# A minibinder against ribosome-binding factor A

The target is bacterial ribosome-binding factor A.

Target sequence: MNGSIRTEKVAQTIRETLMNVLLRDVSDPRLSEVMVTDVKVSKDLHLARVYYDTRDGAALEEKKQKEIEKGLKSATPFLRRKIGEAMATKFTPDLRFERDTHSGEVAHLMSLMDQISHQDTSTSSEE

Starting binder: SDRIRRAVEALRPQLREKLGASASDAVEDEFDEYYDSGDEPDTREGIARFIRRLVERIKENLSPDEERSGLWYIRKFALMVNVLFSSRENQ

Structure prediction before any mutation:
Amino acid sequence: MNGSIRTEKVAQTIRETLMNVLLRDVSDPRLSEVMVTDVKVSKDLHLARVYYDTRDGAALEEKKQKEIEKGLKSATPFLRRKIGEAMATKFTPDLRFERDTHSGEVAHLMSLMDQISHQDTSTSSEE
Amino acid sequence: SDRIRRAVEALRPQLREKLGASASDAVEDEFDEYYDSGDEPDTREGIARFIRRLVERIKENLSPDEERSGLWYIRKFALMVNVLFSSRENQ
Repeated sequence: MNGSIRTEKVAQTIRETLMNVLLRDVSDPRLSEVMVTDVKVSKDLHLARVYYDTRDGAALEEKKQKEIEKGLKSATPFLRRKIGEAMATKFTPDLRFERDTHSGEVAHLMSLMDQISHQDTSTSSEE
Repeated sequence: SDRIRRAVEALRPQLREKLGASASDAVEDEFDEYYDSGDEPDTREGIARFIRRLVERIKENLSPDEERSGLWYIRKFALMVNVLFSSRENQ
């Protein structure tokens, strides 16, 4: 029970850190059209799966996808450093970026608006 | 609230640039209403209402391609607002 709560708090901290840094601090033009939609952290806290969406969505060209992957790889040391600073931990989880092709734009927006209106809908940690 | 207002101000030119002048007129009306409302739009309810109105204007007035582009920037805005509200509440 308490271990699950700690894992969820860590995932939340990582999610907030990555979303904030990518929205505000990353100037790589390859990432200008990338938005982190979710982060799921393994139970042992060594791996963070970072789901992202792109402005083109399902229409994203393979060439652009490769540029985004290169940009994310290039940014990983910086992102990991920001996570380590935010968590003050001995180690920082490995980041694995995965495209979020599952949720639609409207569904994602409605989820965000629910969060704005109610602050917390704690369903994101269940698998 | 000052950081939320700055986020709203950053969103306005993004939508204007990406949606084109004629397609953005209805959206500009919502920004004008936001500024006329004073400090109330800085609340969770005020921002949620503002976002809903923006989405309605986009769906009513824009092509599917313009709608996708507009929703992208509104989603980024909503995400930033969620981060700002969470920071303000010290959770």

All structures and binding effects described here are inferred by computation, not observed in experiments.

## Helix 4 and the target's M35 strand

Step 1 is K76->R, in binder helix 4, where the lysine rests against target M35. The substitution is computed to be neutral, so the starting design remains the template, the best design so far. Arginine keeps M35 and also reaches target L23, suggesting that either long, basic side chain fits.

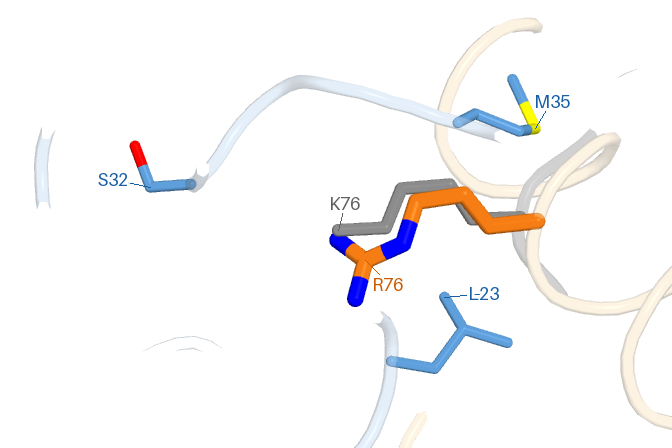
K76->R near target L23, S32 and M35, with the old side chain gray, the new one orange and target residues blue. In every panel, a dashed line is a polar contact in that particular model; the text follows the consensus of the predictions, so the two can differ.

Step 2, R75->K, replaces an arginine that lies against target M35, E105, H108 and L109, forms a salt bridge with D53 and hydrogen-bonds to H108. It is computed to be strongly unfavorable, with no reliable binding pose. Positive charge alone seems insufficient: lysine lacks the flat guanidinium group that can serve several partners at once.

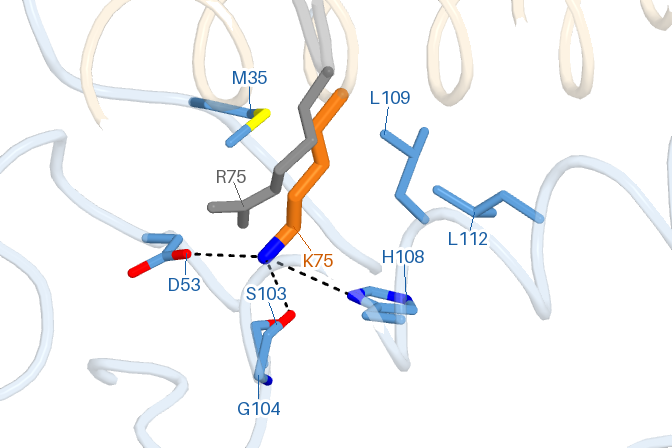
R75->K among target M35, D53, H108, L109 and L112.

Step 3 combines K76->R + A78->W + L79->E. Binder K76 touches target M35, A78 touches L112, and L79 nestles among M19, L23, M35 and L112. The set is computed to be highly unfavorable, and the complex becomes uncertain. Since K76->R was tolerated alone, the likelier causes are crowding by tryptophan, a charge buried among hydrophobic residues, or both.

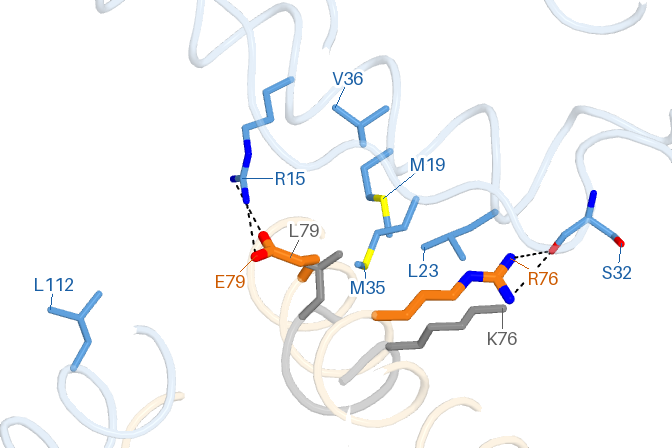
L79->E and K76->R near target M19, L23, M35 and L112.

In step 4, K59->V + W72->F, the helix 3 lysine has no lasting target contact, while the tryptophan covers target E33, V34, M35, D53, T54 and R55. The pair is computed to be favorable and becomes the template. F72 keeps all those neighbors except D53, and V59 stays off the target. Binder K18 gains a salt bridge with target E33, V55 meets L109, and K76 hydrogen-bonds to the S32 backbone. The smaller ring may let the helix settle better, but neither substitution is tested alone.

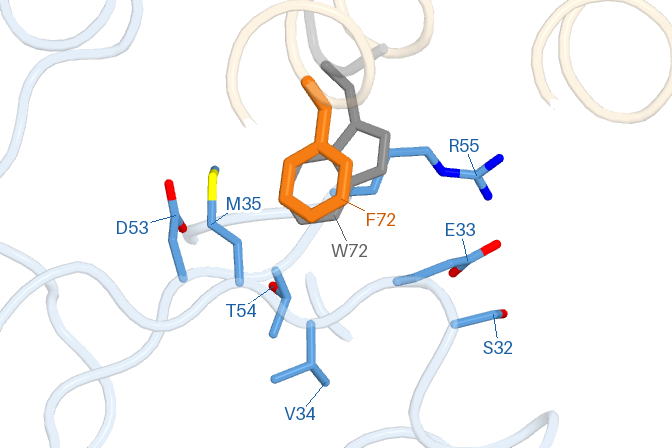
W72->F beside target E33, V34, M35, D53, T54 and R55.

## Helix 4 along the target's helices

Step 5, L84->E, alters a leucine that only grazes target R24. The computed effect is negligible, and the template stands. Glutamate also just brushes R24, forming no salt bridge, so this position probably contributes little here.

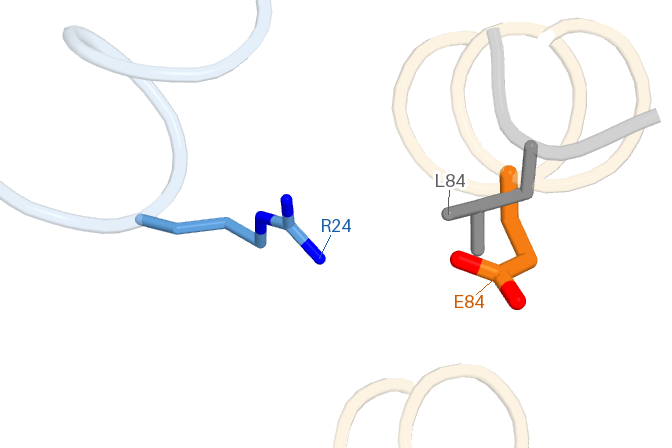
L84->E near target R24.

Step 6 makes V83->T, where valine leans on target E16. This is computed to be unfavorable. Threonine keeps that contact, and binder N82 even gains a hydrogen bond to target Q115. The contacts do not explain the loss, though trading a methyl for a hydroxyl may add a desolvation cost.

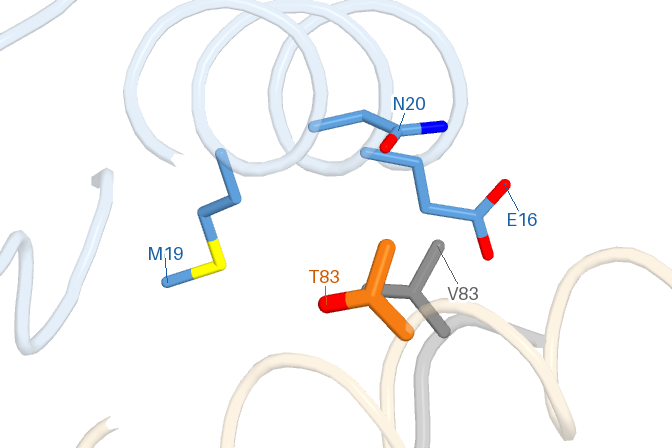
V83->T beside target E16, M19 and N20.

Step 7 is K76->A. The template's lysine lies along target L23 and M35 and hydrogen-bonds to the S32 backbone. Shortening it is computed to be strongly unfavorable. Alanine retains only M35, while the K18 salt bridge to target E33 and the N82 hydrogen bond to target L112 also disappear. Together with step 1, this suggests that the site needs a long side chain with a hydrogen-bond donor at its tip.

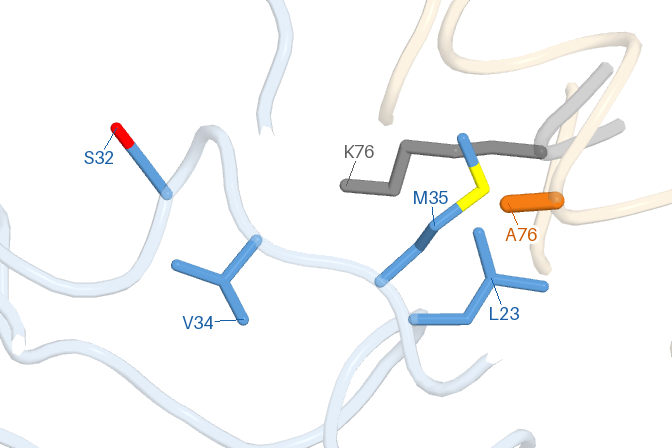
K76->A near target L23, S32, V34 and M35.

Step 8, R75->A + E89->G, removes the arginine's network with target M35, D53, E105, H108 and L109, along with a glutamate that has no persistent partner. The result is computed to be highly unfavorable, leaving no dependable pose. Loss of R75 is the likely cause, given step 2, although glycine could also loosen the helix end.

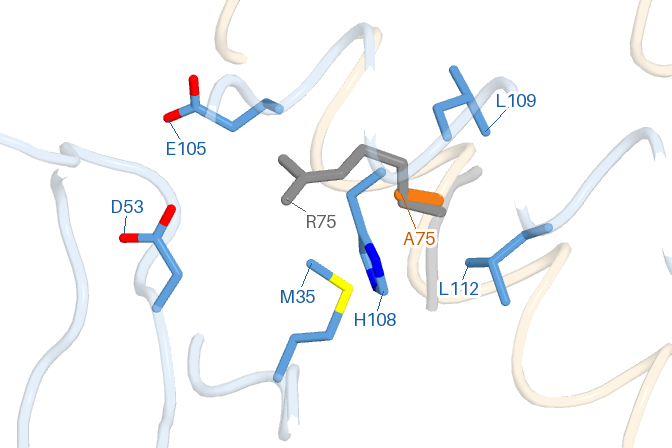
R75->A among target M35, D53, E105, H108, L109 and L112.

Step 9 introduces M80->P at a methionine touching target N20 and L23. Proline is computed to be strongly unfavorable, and the binder cannot be placed with confidence. Lacking a backbone NH, it probably distorts helix 4, which carries most of the interface.

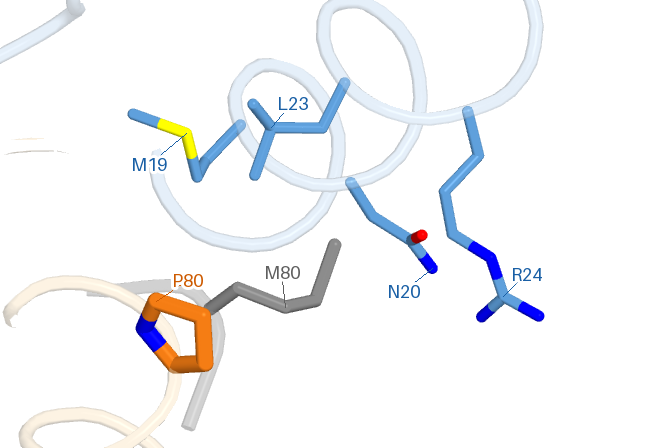
M80->P overlaid on the template's pose, near target M19, N20, L23 and R24.

Step 10 joins D36->R + M80->L + S86->E. D36, in helix 2, has no regular target contact, M80 touches target N20 and L23, and S86 skims E16. The combination is computed to be favorable and is carried forward. L80 meets target M19 and N20, E86 skims Q119, and R36 makes no stable contact. In helix 1, binder R3 gains a salt bridge with target E16, and A10 meets L23 and R24, although the K18 bridge to E33 is lost. Leucine, nonpolar and helix-friendly, plausibly suits this spot, but the credit belongs to the set.

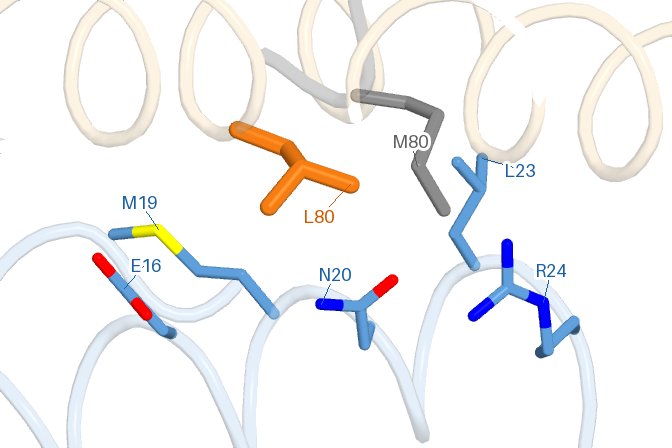
M80->L beside target E16, M19, N20, L23 and R24.

## Charges around the rim

Step 11, D65->R, reverses the charge of a helix 4 aspartate paired with target R55. The reversal is computed to be neutral and is not kept. R65 finds no steady partner, and binder K76 loses its hydrogen bond to target S32. The salt bridge seems dispensable, perhaps because water competes for it.

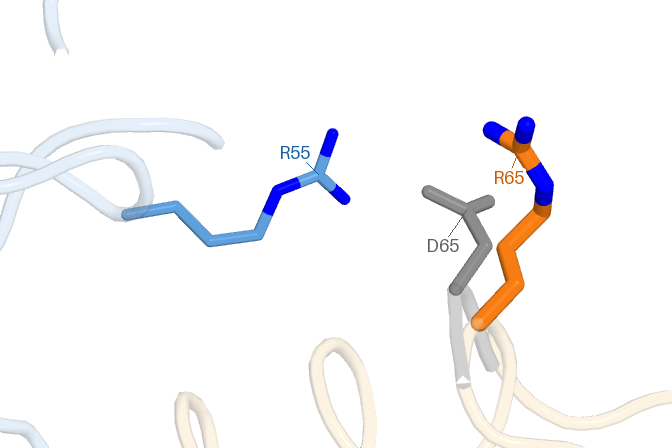
D65->R near target R55.

Step 12, E17->K, changes a helix 1 glutamate with no consistent target contact. Computed to be favorable, this variant becomes the template. K17 forms a salt bridge with target D25, and binder Q14 now hydrogen-bonds to the same residue. Binder R75 and N82 gain contacts with target L112, while N82 loses its bond to Q115 and F85 leaves I116. Replacing an acid with a base near D25 probably helps secure helix 1.

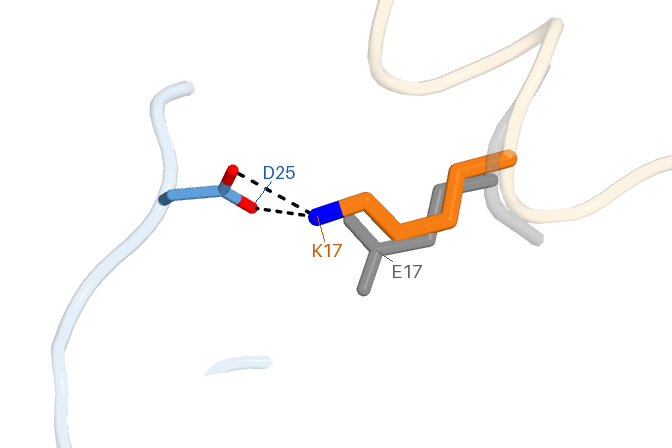
E17->K beside target D25.

## The target's C-terminal helix and R55 loop

Step 13 is Q14->E + R44->E + V83->I. Binder Q14 touches target R24 and hydrogen-bonds to D25. R44, in helix 3, lies against target I116 and hydrogen-bonds to the backbone of Q115 and I116. V83 contacts target R15, E16 and M19, with a backbone hydrogen bond to Q12. The trio is computed to be highly unfavorable, with no trustworthy pose. E14 could repel D25, E44 cannot donate side-chain hydrogen bonds to backbone carbonyls, and I83 may crowd its site, but these effects cannot be separated.

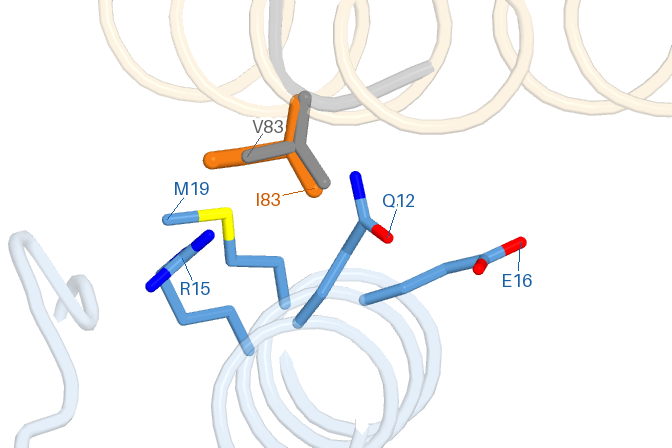
V83->I beside target Q12, R15, E16 and M19.

Step 14, R44->L + S69->F, replaces that same arginine at target Q115 and I116, plus a helix 4 serine hydrogen-bonded to target R55. This pair is computed to be strongly unfavorable, and its placement is uncertain. Neither new side chain can make the original hydrogen bonds. Both variants lacking R44 fare poorly, which suggests that it usefully caps the target helix, though neither isolates it.

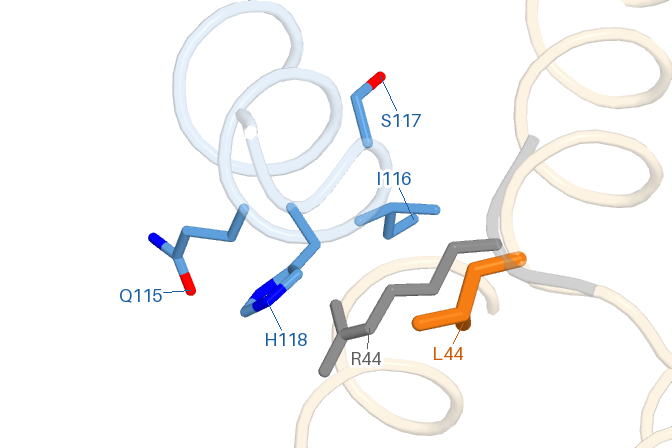
R44->L overlaid on the template's pose, near target Q115, I116, S117 and H118.

Step 15 makes S69->D alone, at the serine bonded to target R55. The change is computed to be neutral, leaving the template as it is. D69 forms a salt bridge with R55, and binder R44 gains one with target D120. As in step 11, charge pairing with R55 appears to be worth little.

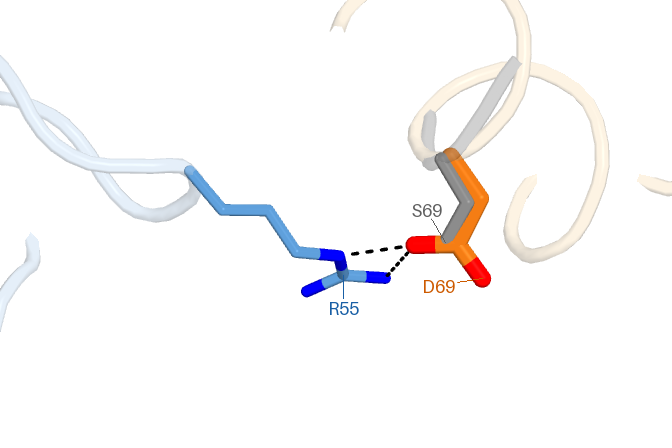
S69->D beside target R55.

Step 16 combines F72->V + I74->A + L79->H. Binder F72 covers target E33, V34, M35, T54 and R55, I74 lightly brushes L109, and L79 sits among M19, M35, T37 and L112. The set is computed to be highly unfavorable, yielding no credible pose. Lost aromatic surface and a polar histidine in a hydrophobic site are both plausible causes.

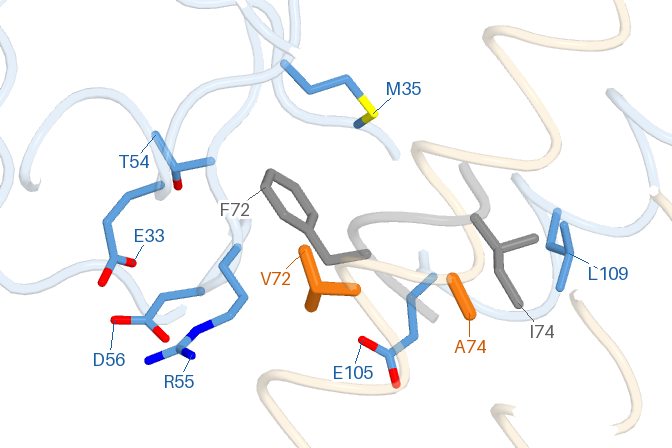
F72->V and I74->A overlaid on the template's pose, near target E33, M35, T54, R55 and L109.

## The whole interface

The best design is the template from step 12, carrying E17->K + D36->R + K59->V + W72->F + M80->L + S86->E. It is computed to be far more favorable than the start, with a confidently predicted interface.

Final binder: SDRIRRAVEALRPQLRKKLGASASDAVEDEFDEYYRSGDEPDTREGIARFIRRLVERIVENLSPDEERSGLFYIRKFALLVNVLFESRENQ

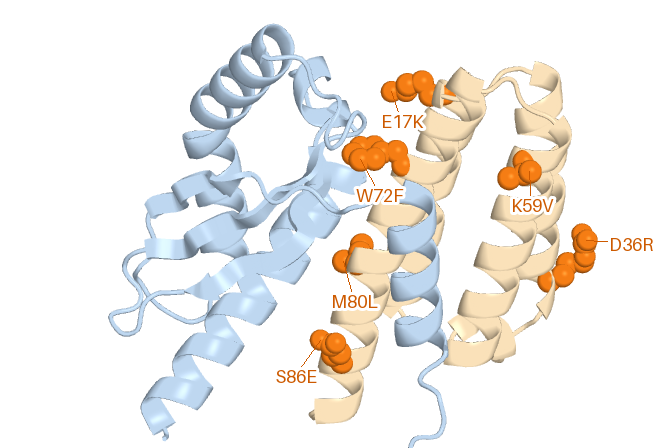
The final complex, with the target pale blue, the binder pale orange and side chains that differ from the start as orange spheres.

The predictions favor an unbroken helix 4 laid across target M19, M35 and L112. Its best-supported needs are arginine at binder position 75, reaching target E105 and H108, and a long basic residue at 76, reaching the backbone around S32. Valine is preferred to threonine at 83, and lysine at 17 complements target D25. Evidence from combined substitutions also favors an aromatic ring at 72, leucines at 79 and 80, and arginine at 44 against the backbone of target Q115 and I116.

The predictions argue against proline within helix 4, shortened side chains at 75 or 76 and, less certainly, bulk at 78 or polar groups at 79. Binder positions 65, 69 and 84 tolerate the charge changes tried, with no predicted gain in binding.